# Interface edits in a minibinder against a Caudoviricetes DUF3310 protein

The target was a DUF3310 domain-containing protein from Caudoviricetes.

Target sequence: MTHDPVNHPDHYTSHPSGVECIEITRWLSFDVGNAVKYVWRAGLKEATEPAEDLGKARFYLLDMLGKLPSRNISPPPREAKHLLVRVITAESEQYGEDHPRVWFYRFIRDGMYPQALKELDEMLEDLGIGLEL

Starting binder sequence: QAEPKSLEELLAKTKDSSLKRLLTALFSNEAYPEGKASVLRFIRKKSPEFFEIILANFPQFKEIYEEYDGVDAADDEDEDEDDD

All structures and effects on binding reported here were predicted computationally, and none was measured in the laboratory.

## p.Ala74Val

Binder Ala74, in the C-terminal loop, had no consistent target contact. Replacing it with valine increased predicted affinity, and the variant became the reference, the design on which further edits were made. Val74 packed against target Arg78, Lys81 and His82, and its backbone hydrogen-bonded to target Arg109. Binder Asp76 gained salt bridges to target Arg106 and Arg109, while binder Glu77 lost its bridge to the latter. The larger nonpolar side chain probably anchored the acidic tail.

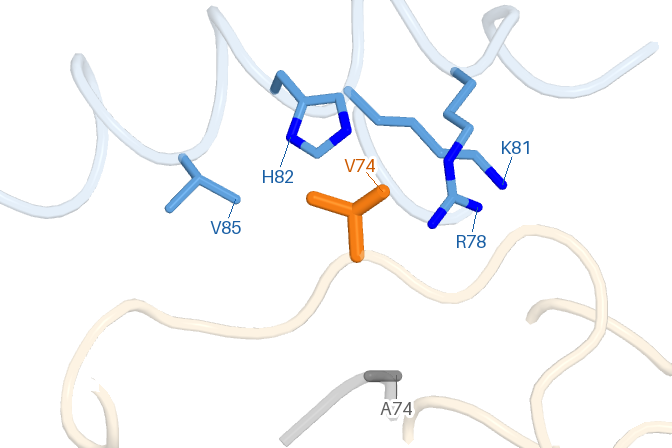
The p.Ala74Val edit (old side chain gray, new orange) with target Arg78, Lys81, His82 and Val85 (blue). Dashes in these pictures mark polar contacts in a single prediction; the discussion ignores those that don't recur across predictions.

## p.Ser38Asp/p.Asp75Glu/p.Asp76Pro

Binder Ser38, in helix 3, lay against target Asp110. In the binder's tail, Asp75 grazed target Val85 and Arg109, and Asp76 paired with target Arg106 and Arg109. The modelled interface deteriorated sharply. The binder shifted, neither edited tail residue held a contact, and Asp38 bridged to target Arg109 but sat near the like charge of Asp110. Repulsion and lost tail bridges may both have contributed.

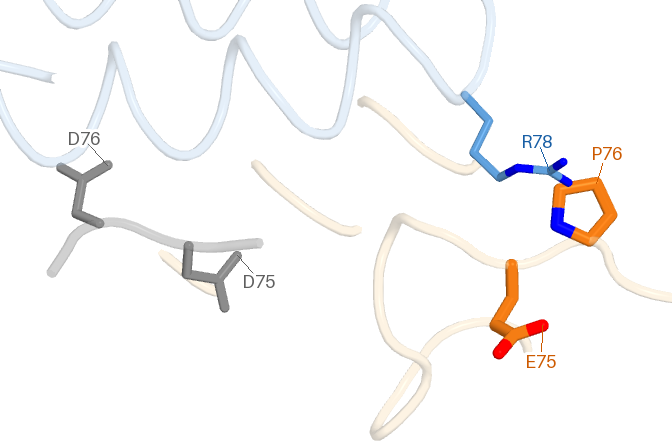
The p.Asp76Pro and p.Asp75Glu edits with target Arg78.

## p.Ser28Asn/p.Val74Ala

Binder loop residue Ser28 hydrogen-bonded to target Gln115, and binder Val74 rested on target Arg78, Lys81 and His82. This variant was inferior by the score. Asn28 kept the hydrogen bond, but Ala74 only brushed target Arg78 and the binder moved. Undoing the earlier valine gain was the likeliest cause.

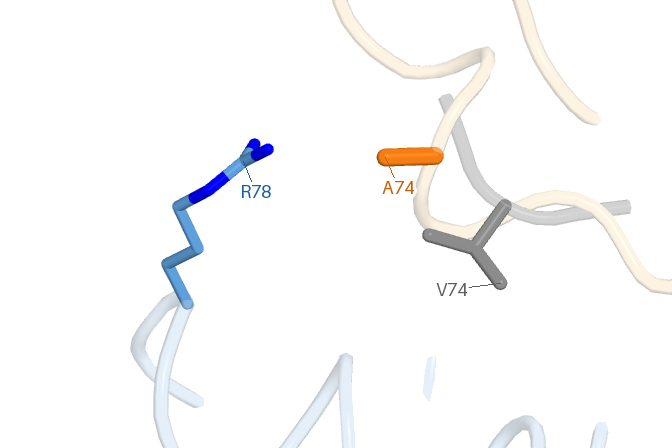
The p.Val74Ala edit with target Arg78.

## p.Lys46Arg

Lys46, in binder helix 3, made no lasting contact with the target. Predicted affinity was essentially unchanged with arginine, and the edit was not kept. Arg46 formed a salt bridge with target Glu97, possibly worth little because pairing charges also costs them hydration.

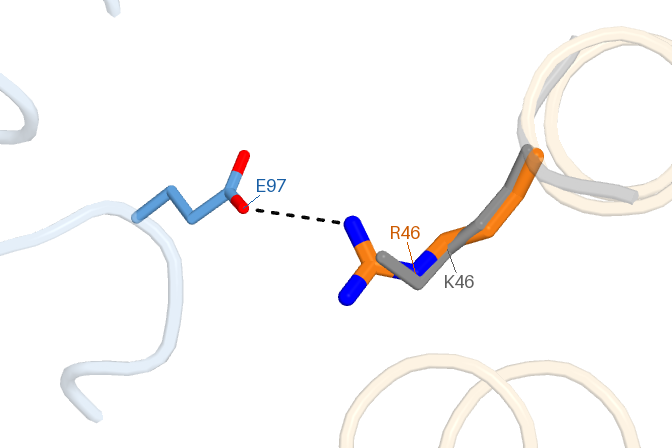
The p.Lys46Arg edit with target Glu97.

## p.Ser18Asn/p.Phe42Gln/p.Lys46Arg

Ser18, in binder helix 2, hydrogen-bonded to target Asp98. In helix 3, Phe42 lay against target Trp103 and Arg106, while Lys46 was unengaged. Together the edits were predicted to strengthen binding, and all three entered the reference.

Asn18 packed against target Asp98 and Trp103 and hydrogen-bonded to the latter. Gln42 and the unedited binder Ser38 hydrogen-bonded to target Asp110, and Arg46 again reached target Glu97. Because p.Lys46Arg alone had been neutral, the new polar contacts from position 18, 42 or both probably mattered most.

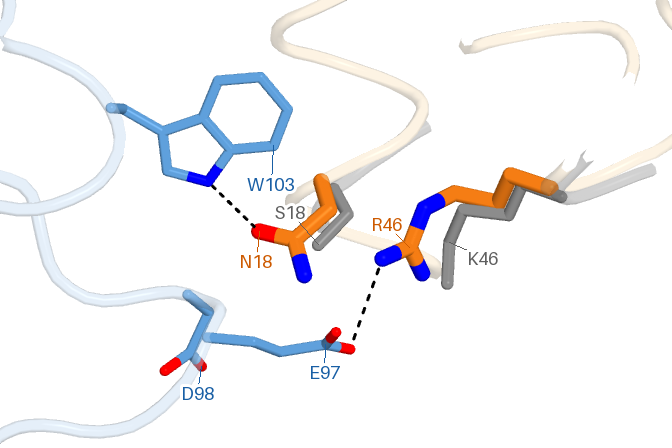
The p.Ser18Asn and p.Lys46Arg edits with target Glu97, Asp98 and Trp103.

## p.Glu34Gln

Glu34, in binder helix 3, made only glancing contact with target Pro75. The variant was comparable by the score, so the reference stayed. Gln34 touched the same proline just as lightly, suggesting that the negative charge contributed little.

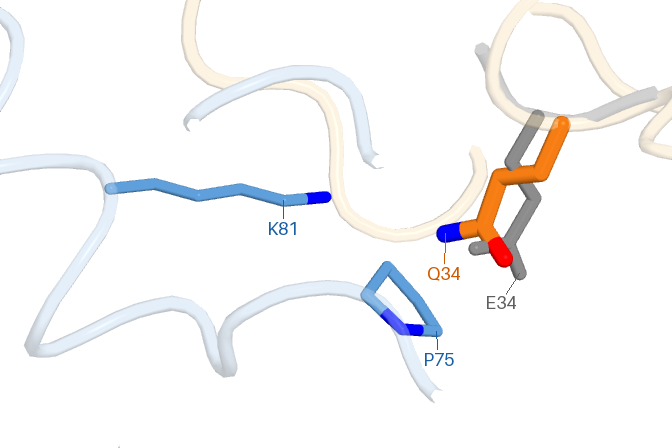
The p.Glu34Gln edit with target Pro75 and Lys81.

## p.Arg21Tyr/p.Ala73Lys

Arg21, in binder helix 2, packed against target Trp103, formed salt bridges with Glu119 and Glu122, and hydrogen-bonded to the Asp98 backbone. Binder tail residue Ala73 grazed target Arg78. Predicted affinity decreased greatly. The binder could no longer be placed reliably, so no new contacts could be assigned. Tyrosine cannot replace arginine's salt bridges, a plausible cause, although this variant did not separate the edits.

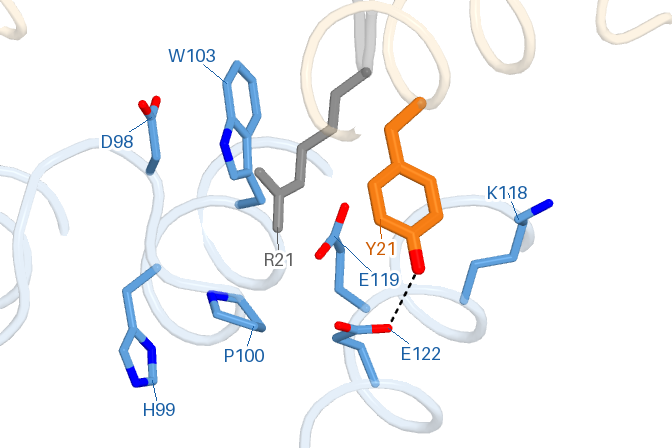
The p.Arg21Tyr edit with target residues including Asp98, Trp103, Glu119 and Glu122.

## p.Tyr32Pro/p.Ala73Asn/p.Asp76Ala

Tyr32, in the loop between binder helices 2 and 3, rested on target Gly111 and Met112. In the tail, Ala73 skimmed target Arg78, and Asp76 bridged to target Arg106 and Arg109. The modelled interface was about as good as before, and the variant was set aside. Pro32 packed against target Pro75 and Gly111, and binder Ala31 and Val39 met target Met112. Asn73 held no contact, and Ala76 only brushed target Val85. Better loop packing may have offset the lost bridges.

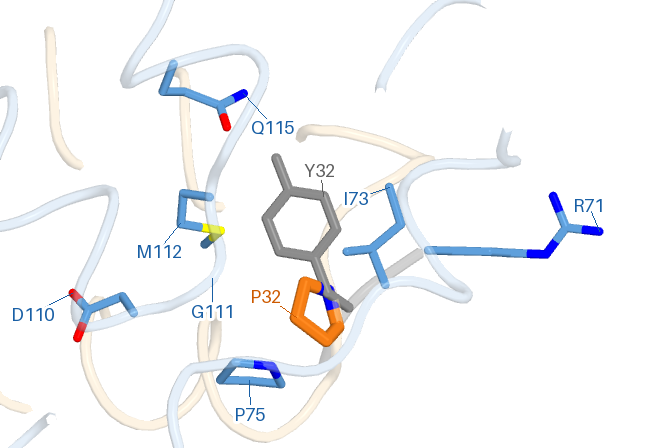
The p.Tyr32Pro edit with target residues including Ile73, Pro75, Gly111 and Met112.

## p.Ala73Gly

This edit removed the methyl group of binder Ala73, which lightly touched target Arg78. It was predicted to weaken binding. Gly73 made no persistent contact, binder Asp72 traded its backbone hydrogen bond with target Lys81 for a salt bridge, and binder Asp76 lost its bridge to target Arg106. Glycine's flexibility may have loosened the tail.

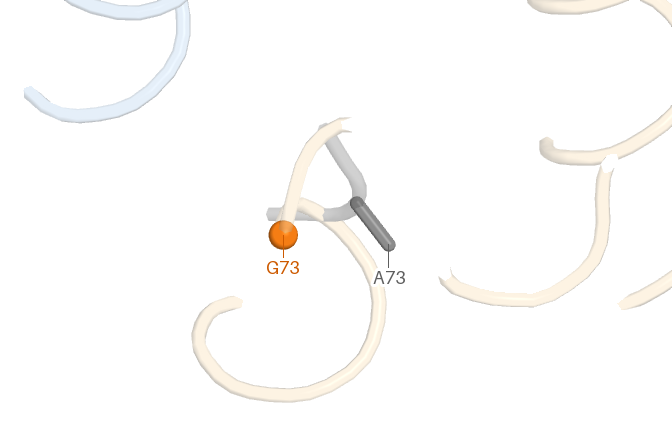
The p.Ala73Gly edit, with no target residue near enough to be drawn.

## p.Leu22Met/p.Tyr32Phe/p.Val74Phe

Leu22, in binder helix 2, contacted target Trp103. In the binder's loops, Tyr32 lay on target Gly111 and Met112, and Val74 on target Lys81 and His82. By the score, the variant was far inferior. Met22 kept its partner, Phe32 moved to target Arg71, Ile73 and Ser74, and Phe74 added target Arg78 and Val85. The relocated ring at position 32 or a crowded tail might have been responsible, but the contacts did not clearly explain so large a loss.

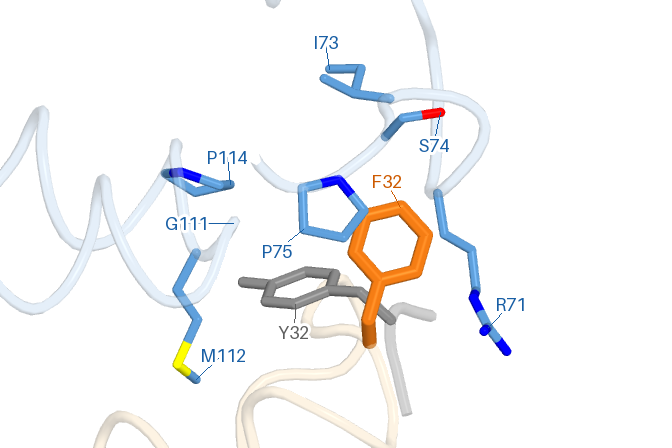
The p.Tyr32Phe edit with target residues including Arg71, Ile73, Ser74, Gly111 and Met112.

## p.Glu34Arg/p.Lys36Tyr/p.Ser38Gly

In binder helix 3, Glu34 grazed target Pro75, Lys36 grazed target Met112, and Ser38 hydrogen-bonded to target Asp110. A large decrease in predicted affinity followed. Arg34 and Tyr36 packed more fully against the same partners, but Gly38 lost the hydrogen bond, and binder Arg46 approached the like-charged target Arg106. These changes, with glycine's tendency to destabilize helices, probably outweighed the added packing.

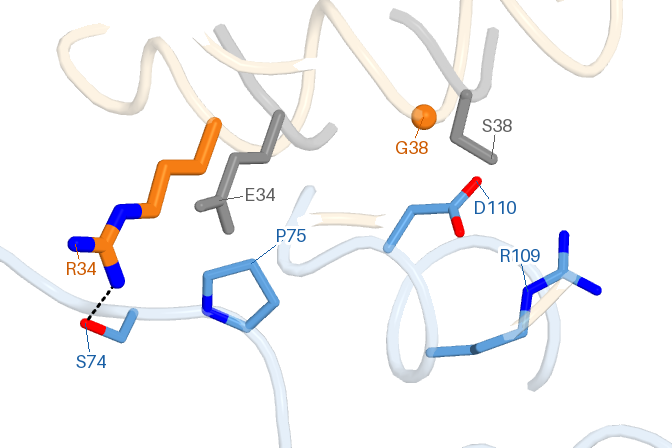
The p.Ser38Gly and p.Glu34Arg edits with target Ser74, Pro75, Arg109 and Asp110.

## p.Gln42Glu

Binder Gln42, hydrogen-bonded to target Asp110, was exchanged for an acid of nearly identical shape. The modelled interface deteriorated severely. Glu42 formed a salt bridge with target Arg109, but neither it nor binder Ser38 hydrogen-bonded to target Asp110. Unlike an amide, a carboxylate cannot donate a hydrogen bond and repels aspartate, which likely explained the loss.

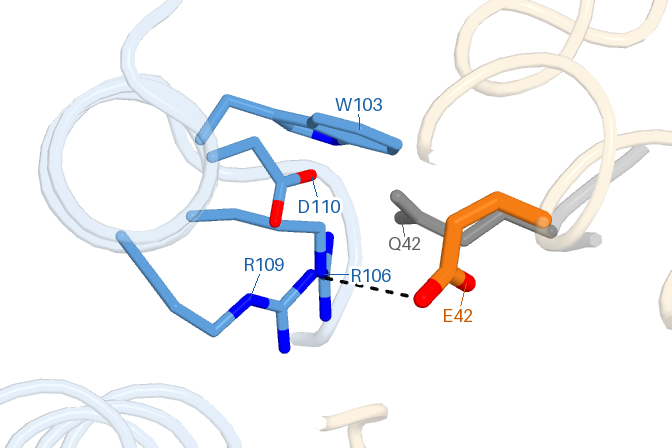
The p.Gln42Glu edit with target Trp103, Arg106, Arg109 and Asp110.

## p.Leu22Val/p.Glu30Leu

Binder Leu22 sat against target Trp103, and binder loop residue Glu30 against target Pro114. The pair of edits was predicted to weaken binding. Both new residues kept those partners, so their contacts offered little explanation. Valine's poorer fit to helices may have mattered, as may the renewed approach of binder Arg46 to target Arg106.

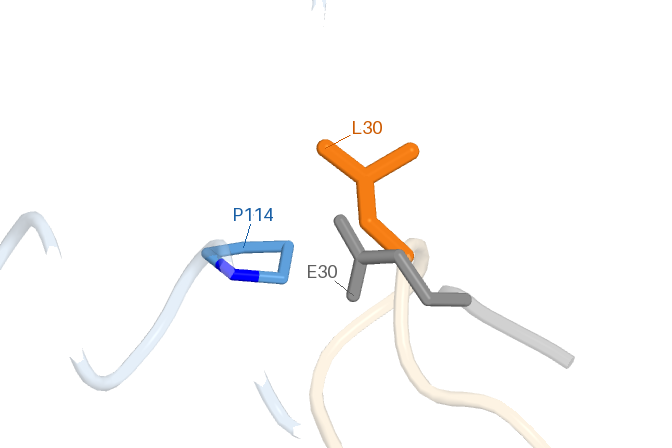
The p.Glu30Leu edit with target Pro114.

## p.Asn18Gly/p.Gln42Arg/p.Ala73Leu

On the binder, Asn18 engaged target Asp98 and Trp103, Gln42 hydrogen-bonded to target Asp110, and Ala73 brushed target Arg78. Predicted affinity decreased. Gly18 scarcely reached its partners, and Leu73 held no contact. Arg42 bridged to target Asp110 but lay near the like charge of target Arg109, and binder Ser38 lost its hydrogen bond. With the glutamate result, this suggested that either charge at position 42 meets a repelling neighbour, although the other edits may have shared in the loss.

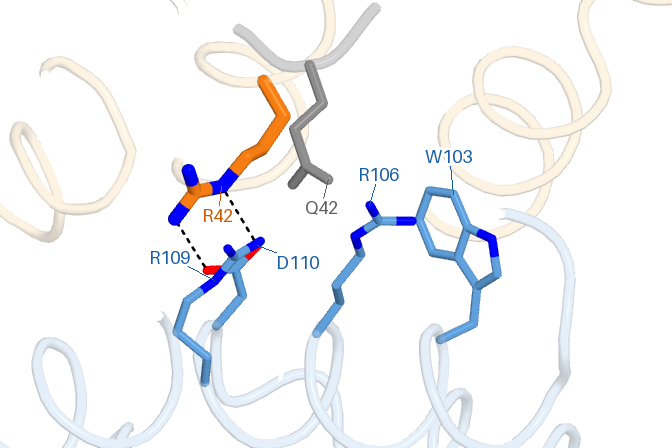
The p.Gln42Arg edit with target Trp103, Arg106, Arg109 and Asp110.

## p.Glu30Ile/p.Tyr32Pro

In the binder's central loop, Glu30 contacted target Pro114, and Tyr32 contacted target Gly111 and Met112. The variant was superior by the score and became the reference. Ile30 packed against target Ile73 and Pro114, and Pro32 against target Ile73, Pro75 and Gly111. Binder Ala31 and Val39 also settled on target Met112. A stiffer, more nonpolar loop probably suited this hydrophobic patch, though neither edit was tested alone.

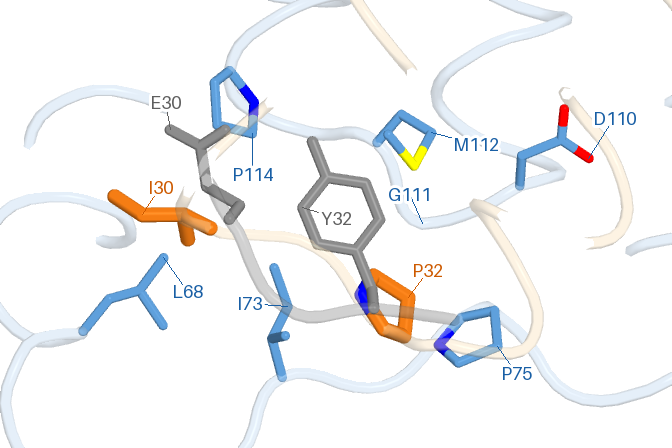
The p.Tyr32Pro and p.Glu30Ile edits with target residues including Ile73, Pro75, Gly111, Met112 and Pro114.

## p.Arg21Glu/p.Glu34Gln/p.Ala73Ser

Binder Arg21 engaged target Asp98, Trp103, Glu119 and Glu122. Binder Glu34 now rested on target Pro75, and the backbone of binder Ala73 hydrogen-bonded to target Arg78. The edits were predicted to weaken binding drastically, and no dependable binding arrangement emerged. Since p.Glu34Gln had earlier been neutral, charge reversal beside the target's glutamates was the leading explanation, with the effect of Ser73 unresolved.

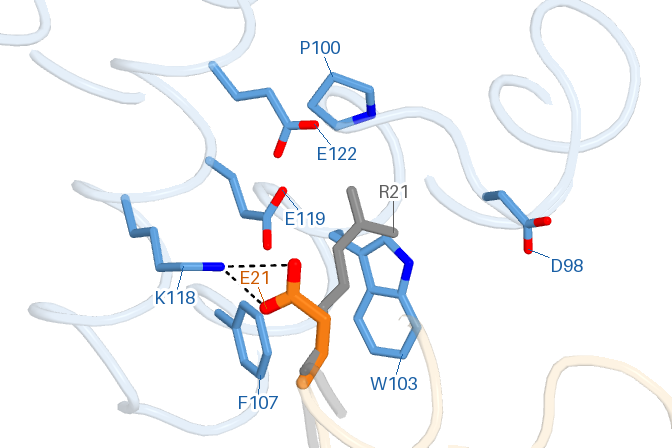
The p.Arg21Glu edit with target residues including Asp98, Trp103, Glu119 and Glu122.

## p.Asn18Met/p.Gln42Leu/p.Val74Ala

Binder Asn18 and Gln42 hydrogen-bonded to target Trp103 and Asp110, respectively, and binder Val74 lay against target Lys81 and His82. The result was far inferior by the score. Met18 packed against target Glu97, Asp98 and Trp103 without the hydrogen bond, Leu42 only skimmed target Arg109 and Asp110, and Ala74 disengaged. Losing the amide hydrogen bonds probably compounded the loss of the tail anchor.

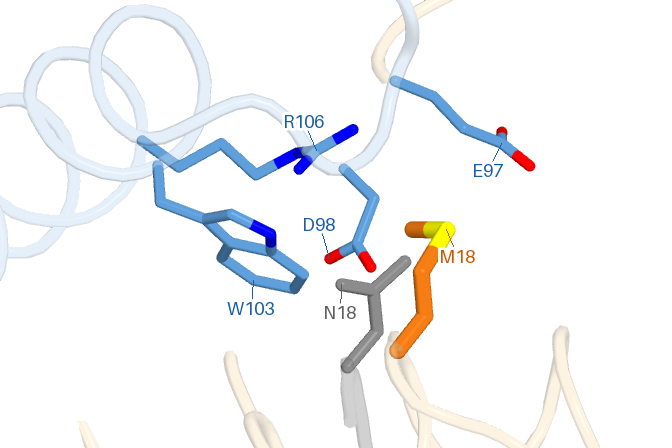
The p.Asn18Met edit with target Glu97, Asp98, Trp103 and Arg106.

## p.Arg21Tyr

Binder Arg21, which lay on target Trp103 and bridged to Glu119 and Glu122, was this time replaced alone. Predicted affinity decreased steeply, and the binder's placement again became uncertain. This edit was therefore sufficient for a large loss, presumably because a neutral ring could not satisfy the acidic site.

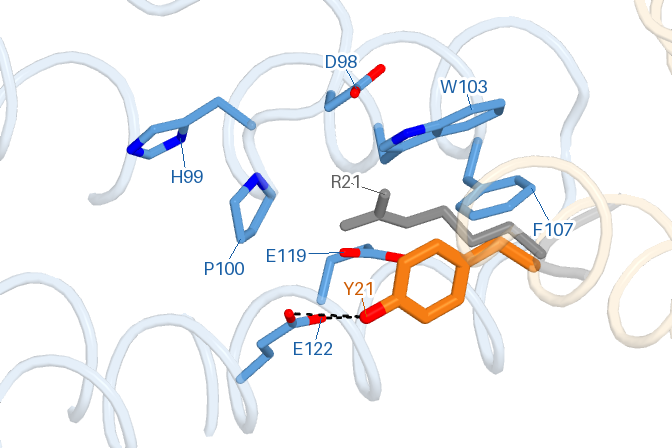
The p.Arg21Tyr edit with target residues including Trp103, Phe107, Glu119 and Glu122.

## Final design

The best design overall carried p.Ser18Asn/p.Glu30Ile/p.Tyr32Pro/p.Phe42Gln/p.Lys46Arg/p.Ala74Val. It was far superior to the starting binder by the score, and its interface was predicted with confidence.

Final binder sequence: QAEPKSLEELLAKTKDSNLKRLLTALFSNIAPPEGKASVLRQIRKRSPEFFEIILANFPQFKEIYEEYDGVDAVDDEDEDEDDD

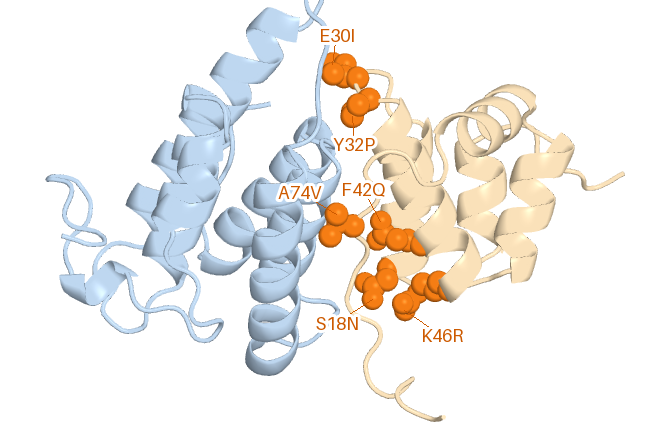
The final complex, with the target pale blue, the binder pale orange and side chains that differ from the start as orange spheres.

## What the predictions favored

In binder helix 2, the predictions strongly favored Arg21, lying on target Trp103 and pairing with target Glu119 and Glu122. Binder Asn18 and Leu22 flanked the same tryptophan. In helix 3, they favored neutral hydrogen-bond donors, Ser38 and Gln42, facing target Asp110. Binder Ile30 and Pro32 together suited the hydrophobic patch around target Ile73, Pro75 and Pro114. In the tail, the modestly sized, nonpolar Val74 was preferred against target Lys81 and His82. Nearby, binder Asp76 paired with target Arg106 and Arg109, though one variant lost these bridges at no net cost.

The predictions argued against replacing binder Arg21, placing a charge at position 38 or 42, introducing glycine at 18, 38 or 73, and shrinking Val74. Single edits supported the preferences for Arg21, Gln42 over glutamate, Ala73 over glycine and Val74 over alanine, while the rest were inferred from combined edits. An added salt bridge or broader aromatic contact did not reliably increase predicted affinity.